# Shaping a Minibinder Against a KGK Family Protein

Let us begin with the surface that the binder covered. On the target, a KGK family protein from Nostocaceae, a helical stretch lay beside a set of strands and their adjoining loops. Together they offered a largely hydrophobic patch, bordered by charged side chains and exposed backbone.

Here is the target sequence: MSNICQLLDFGTDVLLFNKDTYIVSRFKELIFENFNQKFRTQLREHHSDFSVSGIFNRLCINEVNFKIQDVTWQSSSEGINCKVFRVGSTNWQAGKLRIKVSTEIISPFMYKQDAKLNITVALEFYPDNSNEPESPLDDIRKMIQST

And here is the starting design, a helical minibinder of 73 residues: SPPSPEDYTKEQQEEMRQDALYLVDEVEKALKNGASRDYIKYLIDNIIWYSEALGLKQAEVIKALLLYILAAV

Here is the predicted structure of the unmutated complex.
């Protein structure tokens, strides 16, 4: 059983997804921005103060009420194909990427009151077995040639 | 201030692109031949300059990859 999960904690590492490349810190920022917007989404059907963060902040079962402080989303267990280039390496490392986004709701988005959220993005990398080193120089050539 | 792609004609930009590609080939040769770190750094610095001057969409990624290669020399 694969039991190796590598958190991508170095923001200067590089991710490659098929044709798209990202600096790890930038990719985390994009995920953060997406989820930040999701939790501030208003339900427009009723012109109410209800928002995604507001809906998830409470669980009511008849008279039983829970304040939900934290919500965690995880991408599917299969992950998606990616390659990682780490500090000090000379080759891409192929594997699967999963994301885990944890949101602490300090206060929900409400009418005339912006939300206070702590959003944490974790990138979970699961390396494949690699038979051969993959040099980044060809990818650099492609980046120079595009356009 | 750094140069921008607006400072160059399309013909100049193409010439700069070919120069950058030549330098990538030179980095590959230098790594293979065990050239000095200073020489490899010189080549890499020039590729980074061209990528920024051309305004390449992925200039930041190119820079990161090249600097990591240099760190392993």
């Amino acid at each position: 059983m694969s039991n190796i999960c590598q958190l991508l904690d170095f923001g200067t590492d590089v991710l490659l997804f098929n044709k798209d490349t990202y600096i790890v810190s930038r990719f985390k920022e994009l995920i953060f921005e997406n989820f930040n917007q999701k939790f501030r989404t208003q339900l427009r059907e009723h012109h109410s103060d209800f928002s995604v963060s507001g809906i998830f902040n409470r669980l009511c079962i008849n008279e039983v009420n829970f304040k939900i402080q934290d919500v965690t989303w995880q991408s599917s267990s299969e992950g998606i194909n990616c390659k990682v280039f780490r500090v000090g390496s000379t080759n891409w490392q192929a594997g699967k990427l999963r994301i885990k986004v944890s949101t602490e709701i300090i206060s929900p988005f409400m009418y005339k009151q912006d939300a206070k959220l702590n959003i944490t993005v974790a990138l979970e990398f699961y390396p494949d077995n690699s038979n051969e080193p993959e040099s980044p120089l060809d990818d650099i050539r492609k980046m120079i040639q595009s356009t | 201030s750094p140069p921008s792609p607006e400072d160059y004609t399309k013909e100049q930009q193409e010439e700069m692109r070919q120069d950058a590609l030549y330098l990538v080939d030179e980095v590959e040769k230098a790594l293979k031949n065990g050239a000095s770190r200073d020489y490899i750094k010189y080549l890499i610095d020039n590729i980074i300059w061209y990528s920024e001057a051309l305004g390449l969409k992925q200039a930041e990624v190119i820079k990161a990859l090249l600097l990591y290669i240099l760190a392993a020399v």

All the structures and binding outcomes that follow were predicted by computer, and none was measured.

The binder's first helix lay along the target's helix, with Ala20, Leu21 and Val24 supplying nonpolar contact, and Asp25 and Glu28 forming salt bridges to target Arg141. Its third helix spanned the target's helix and strands. A script chose the substitutions, and each variant was made from the best design so far and compared with it.

## The third helix and the strands

The first variant carried Ala64Val, in the binder's third helix, and it ranked about the same as the start. Alanine had only grazed target Ile23, whereas valine rested against both Ile23 and Val14. The added contact brought no predicted benefit, and alanine stayed.

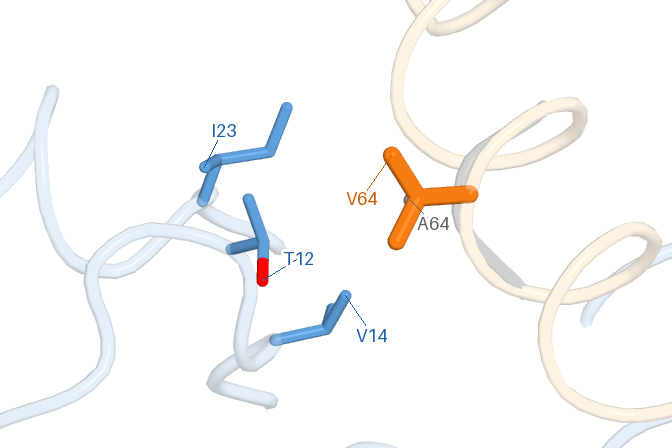
Ala64Val is shown with the old side chain in gray, the new one in orange, and target Thr12, Val14 and Ile23 in blue. Here and below, any dashes link polar atoms that lie close in one sampled model; the description keeps to bonds found in a majority of the models.

Further along that helix, Ile69Met also left the ranking essentially unchanged. Isoleucine had leaned on target Pro136, and the longer, more flexible methionine reached Phe85 and Leu137 as well. The contacts did not explain why this wider reach earned nothing, and the substitution was set aside.

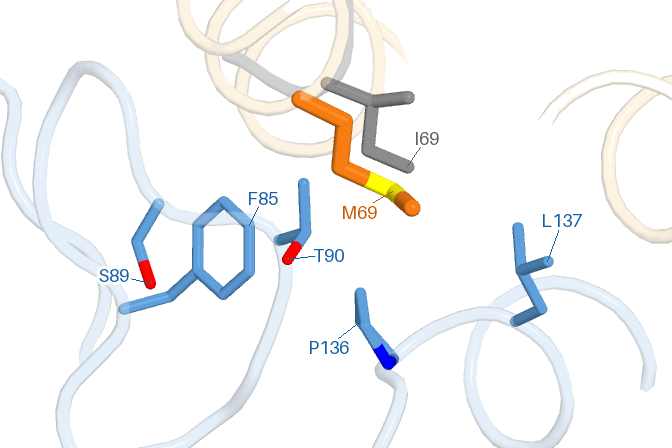
Ile69Met is shown among target Phe85, Pro136 and Leu137.

## Around the target's helix

Asp25Trp, in the binder's first helix, was predicted to be harmful. Aspartate had formed a salt bridge with target Arg141, and with tryptophan the binder could not be placed reliably. We can infer that a bulky, neutral ring was a poor exchange for a complementary charge.

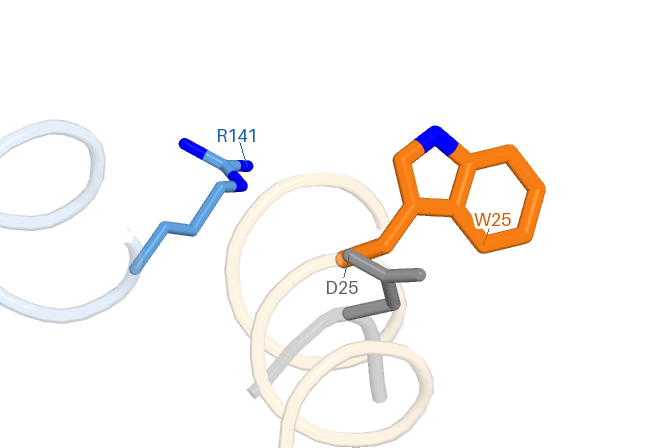
Asp25Trp is shown beside target Arg141.

Leu65Val, in the third helix, scored below the starting design. Leucine had occupied a hydrophobic pocket lined by target Val14, Phe85, Trp92 and Ile140, where the strands met the helix. The variant gave no dependable binding arrangement, but valine is a carbon shorter and may have left that pocket underfilled.

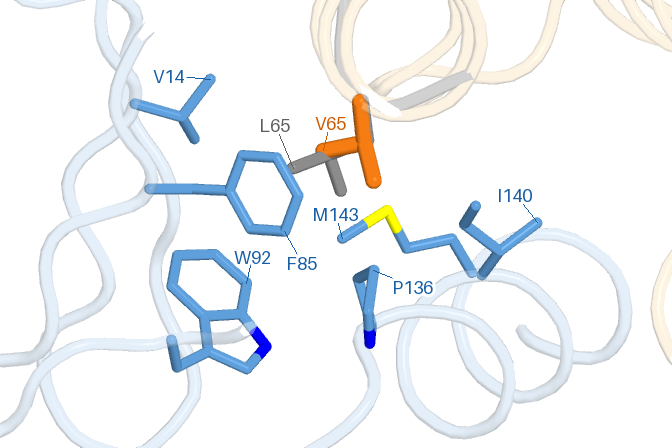
Leu65Val is laid onto the earlier design's pose, near target Val14, Phe85, Trp92 and Ile140.

Back in the first helix, Arg17Phe ranked worse. Arginine had lain against target Ile144 and hydrogen-bonded to its backbone. The variant's position on the target was uncertain, although a phenylalanine side chain cannot donate such a bond, and that loss was a plausible cause.

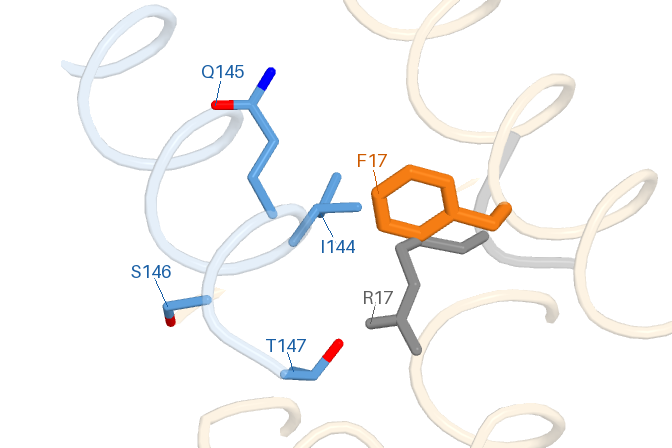
Arg17Phe appears with target Ile144, Gln145, Ser146 and Thr147.

Ile47Gln, in the binder's second helix, was predicted to destabilize the complex. Isoleucine had made only glancing contact with target Ile144, and no trustworthy placement emerged for the variant. So small a contact hardly explained the result; perhaps the polar glutamine disturbed the binder's own packing.

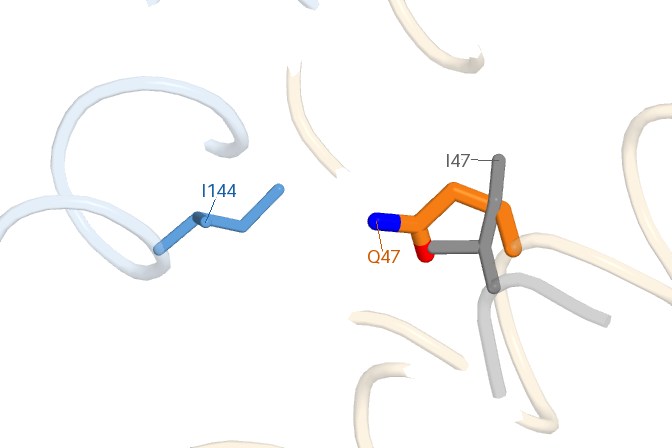
Ile47Gln is shown next to target Ile144.

With Gln58Lys, in the loop before the binder's third helix, the design ranked far worse. Glutamine had rested on target Met143, and the lysine variant could not be positioned with any certainty. Its positive charge may have been unwelcome near target Lys19, though that remained a guess. The starting design was still the best design so far.

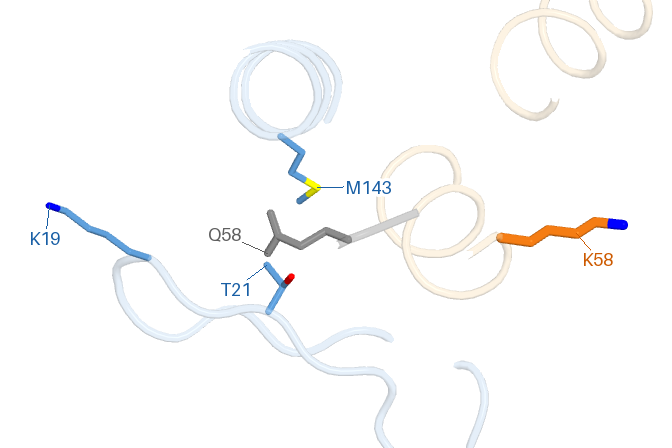
Gln58Lys is overlaid on the earlier design's pose, with target Lys19, Thr21 and Met143.

## The hydrophobic pocket and its rim

Leu65Ile scored above the start and became the best design so far. Like leucine, isoleucine touched target Phe85, Trp92 and Ile140, but it exchanged Val14 for Pro136. Its neighbors adjusted too: binder Val61 reached target Ile23, binder Tyr68 gained hydrogen bonds to the side chain and backbone of target Asp13, and binder Ile69 eased away from target Pro136.

Leucine and isoleucine are the same size and differ in where they branch. The gain therefore probably came from shape, with the third helix seated a little differently.

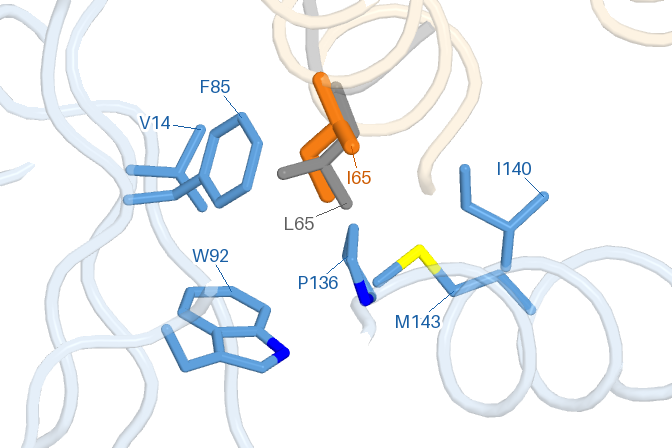
Leu65Ile is shown among target Val14, Phe85, Trp92, Pro136 and Ile140.

On this new background, Ile69Met ranked worse. Isoleucine had been just brushing target Phe85, Pro136 and Leu137, and methionine engaged them fully. However, binder Val61 lost target Ile23, and binder Tyr68 gave up its bonds to target Asp13 while gaining one to the backbone of Thr12. Methionine seemed to undo part of the preceding adjustment, and it was not kept.

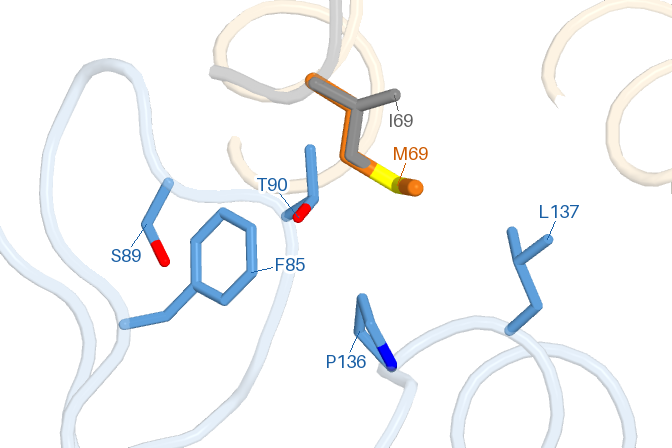
Ile69Met, in the design carrying Ile65, is shown near target Phe85, Pro136 and Leu137.

Leu31Gln, in the first helix, was predicted to be harmless, with no advantage either. Leucine had made no consistent contact with the target, and glutamine merely skimmed target Leu137. The position appeared too peripheral for this change to matter, so leucine remained.

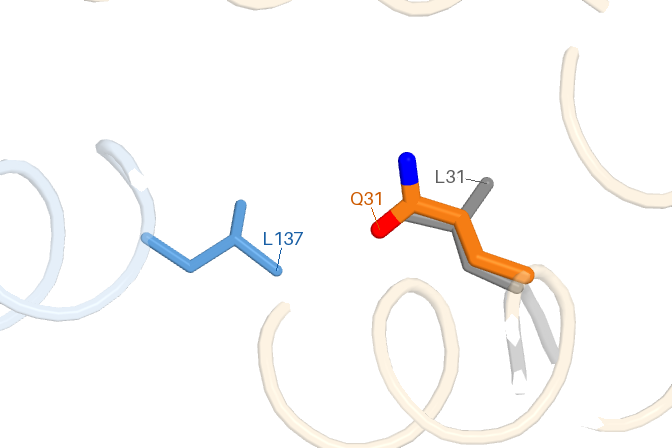
Leu31Gln is shown beside target Leu137.

## The loops and the neighboring pocket

Tyr68Asn, in the third helix, was predicted to stabilize the complex and was carried forward. Tyrosine had spread across target Thr12, Asp13, Phe85, Arg86 and Val87, hydrogen-bonding to Thr12 and Asp13. Asparagine kept the contacts with Phe85, Arg86 and Val87 and bonded to the backbone of Thr12, while its own backbone bonded to that of target Gly88.

Elsewhere, binder Ala64 met target Ile23 as binder Val61 left it, binder Ala72 settled against target Gly88, and binder Ile65 lost target Trp92. A reasonable reading was that the smaller side chain let the end of the helix approach the target's loop more closely.

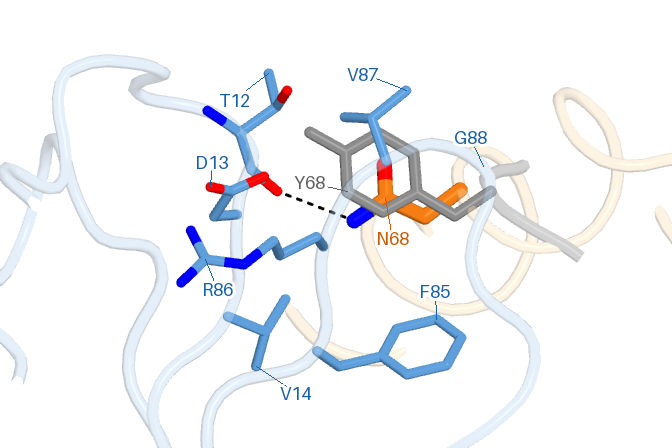
Tyr68Asn is shown with target Thr12, Asp13, Phe85, Arg86, Val87 and Gly88.

Ile65Trp scored far below the best design so far. Isoleucine had fitted among target Val14, Phe85, Pro136 and Ile140, whereas the tryptophan variant had no well-defined place on the target. The indole ring was probably too large for a pocket that had accommodated leucine and isoleucine.

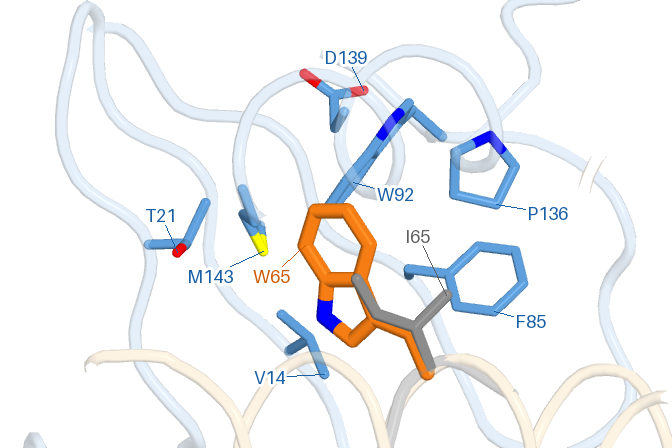
Ile65Trp is laid onto the earlier design's pose, among target Val14, Phe85, Trp92 and Pro136.

Near the tip of the third helix, Ala71Arg ranked worse. Alanine had lightly touched target Val87 and Gly88, and arginine lay more fully against Val87. That contact did not account for the decline, though confining a long, charged side chain without a salt bridge may have carried a cost.

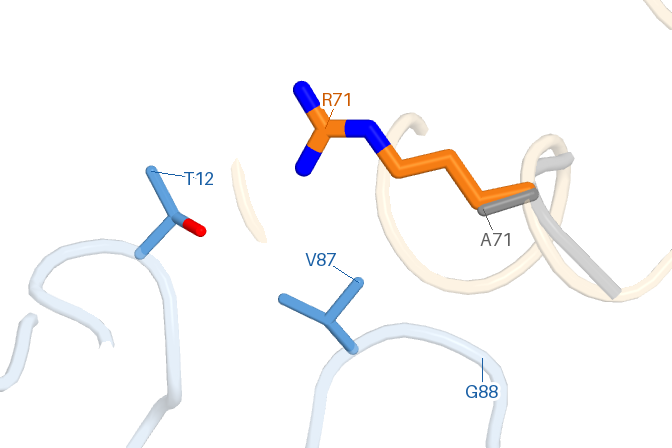
Ala71Arg appears beside target Thr12, Val87 and Gly88.

Next door, Ala72His was predicted to be harmful. Alanine had sat against target Gly88; histidine kept that contact, hydrogen-bonded to the Gly88 backbone and reached Thr90. These additions left the outcome unexplained, but the close approach to the loop may have suited a small residue. Both alanines were retained.

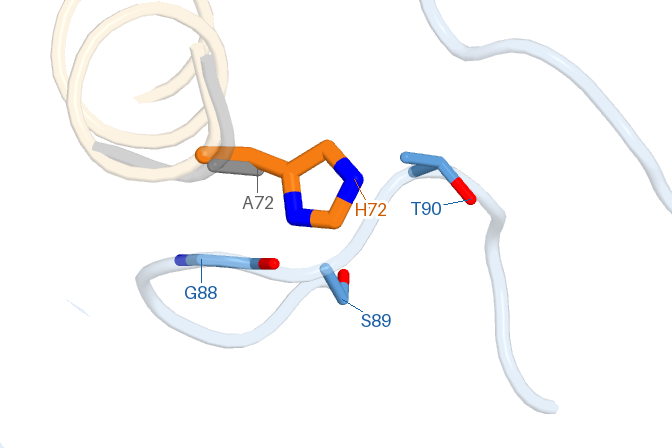
Ala72His is shown with target Gly88, Ser89 and Thr90.

## Where the strands meet the helix

Ile69Met, now made alongside Ile65 and Asn68, was predicted to be helpful and gave the new best design so far. Isoleucine had rested on target Phe85, and methionine extended to Pro136 and Leu137 too. In addition, binder Ile65 regained target Trp92, and binder Asn68 gained a hydrogen bond to the backbone of target Phe85.

Notice that methionine touched the same target residues as in its earlier appearances. The difference apparently lay in its neighbors, whose contacts it now reinforced.

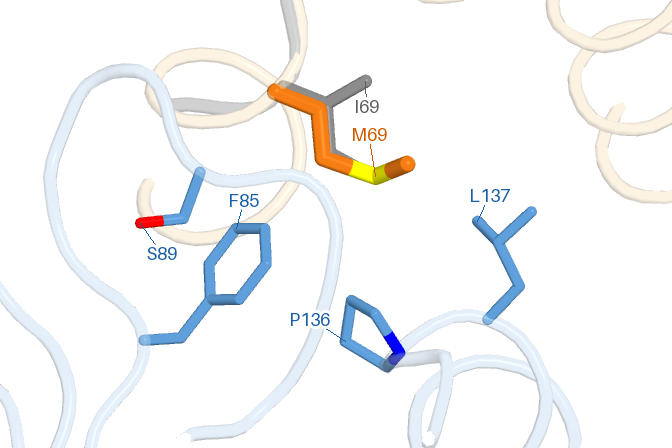
Ile69Met, in the design carrying Ile65 and Asn68, is shown near target Phe85, Pro136 and Leu137.

Ile65Glu was predicted to destabilize the complex severely. Isoleucine had contacted target Val14, Phe85, Trp92, Pro136 and Ile140. Glutamate kept only Ile140 and brought its negative charge close to target Asp139. Binder Ile62 also lost target Ile140, and binder Asn68 lost its bond to target Phe85. Charge repulsion and a vacated pocket probably both contributed, and isoleucine stayed.

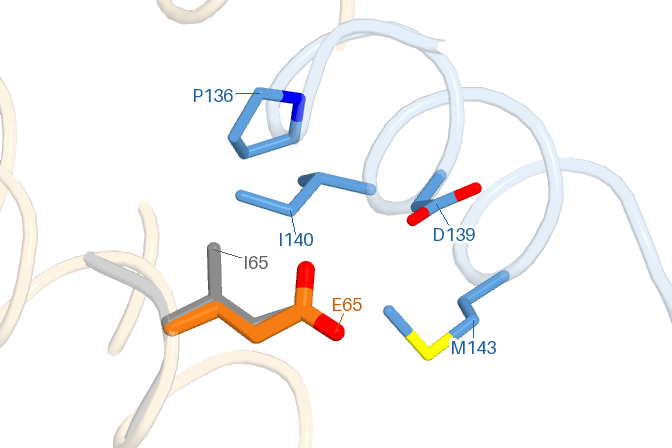
Ile65Glu is shown with the old binder laid onto the new pose, near target Pro136, Asp139, Ile140 and Met143.

In the binder's loop, Gln58Met ranked level with the best design so far and was not adopted. Methionine lay against target Met143, just as glutamine had. Since both neutral side chains were tolerated, the earlier trouble with lysine more likely reflected its charge than the loss of the amide.

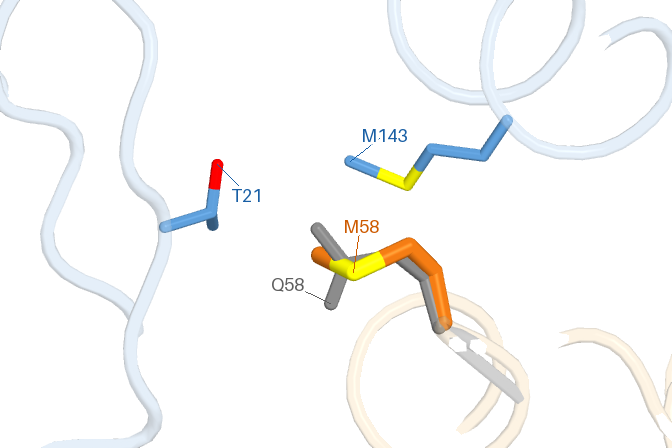
Gln58Met is shown beside target Thr21 and Met143.

## The whole interface

The best design overall combined Leu65Ile, Tyr68Asn and Ile69Met, all in the third helix. It ranked far better than the start, and its interface was predicted with confidence.

Here is its sequence: SPPSPEDYTKEQQEEMRQDALYLVDEVEKALKNGASRDYIKYLIDNIIWYSEALGLKQAEVIKAILLNMLAAV

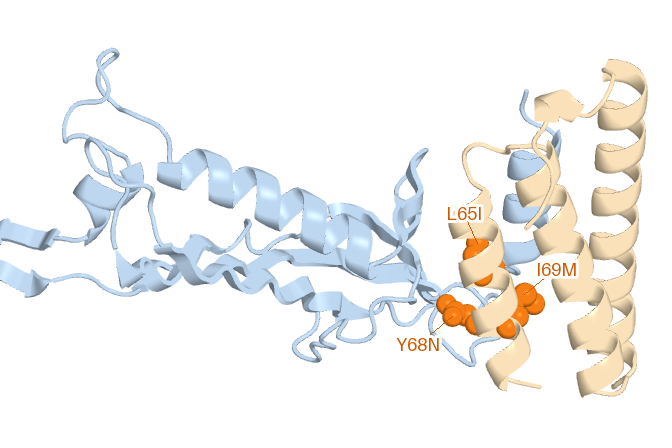
The final complex is shown with the target in pale blue, the binder in pale orange, and the side chains that differ from the start as orange spheres.

So what did this target want from a binder? At the center, the predictions favored a medium-sized, branched hydrophobic residue at binder position 65, with isoleucine best among those tried in the pocket around target Phe85, Trp92 and Ile140. Beside it, they favored a compact asparagine at 68 that bonded to the target's backbone. A flexible methionine at 69, spanning target Phe85, Pro136 and Leu137, helped only once that asparagine was present.

Along the target's helix, the favored design kept acidic Asp25 and Glu28 opposite target Arg141, and Arg17 as a hydrogen-bond donor to target Ile144. Nonpolar binder residues, including Leu21, Val24, Leu56, Val61, Ile62 and Leu66, covered the surrounding surface, although they were never varied.

The predictions argued against a smaller, much bulkier or acidic residue at binder position 65, lysine at 58, glutamine at 47, and aromatic replacements at 17 and 25. At 71 and 72, facing the target's loop, they favored small alanines over the larger side chains tried, even though those made more contact.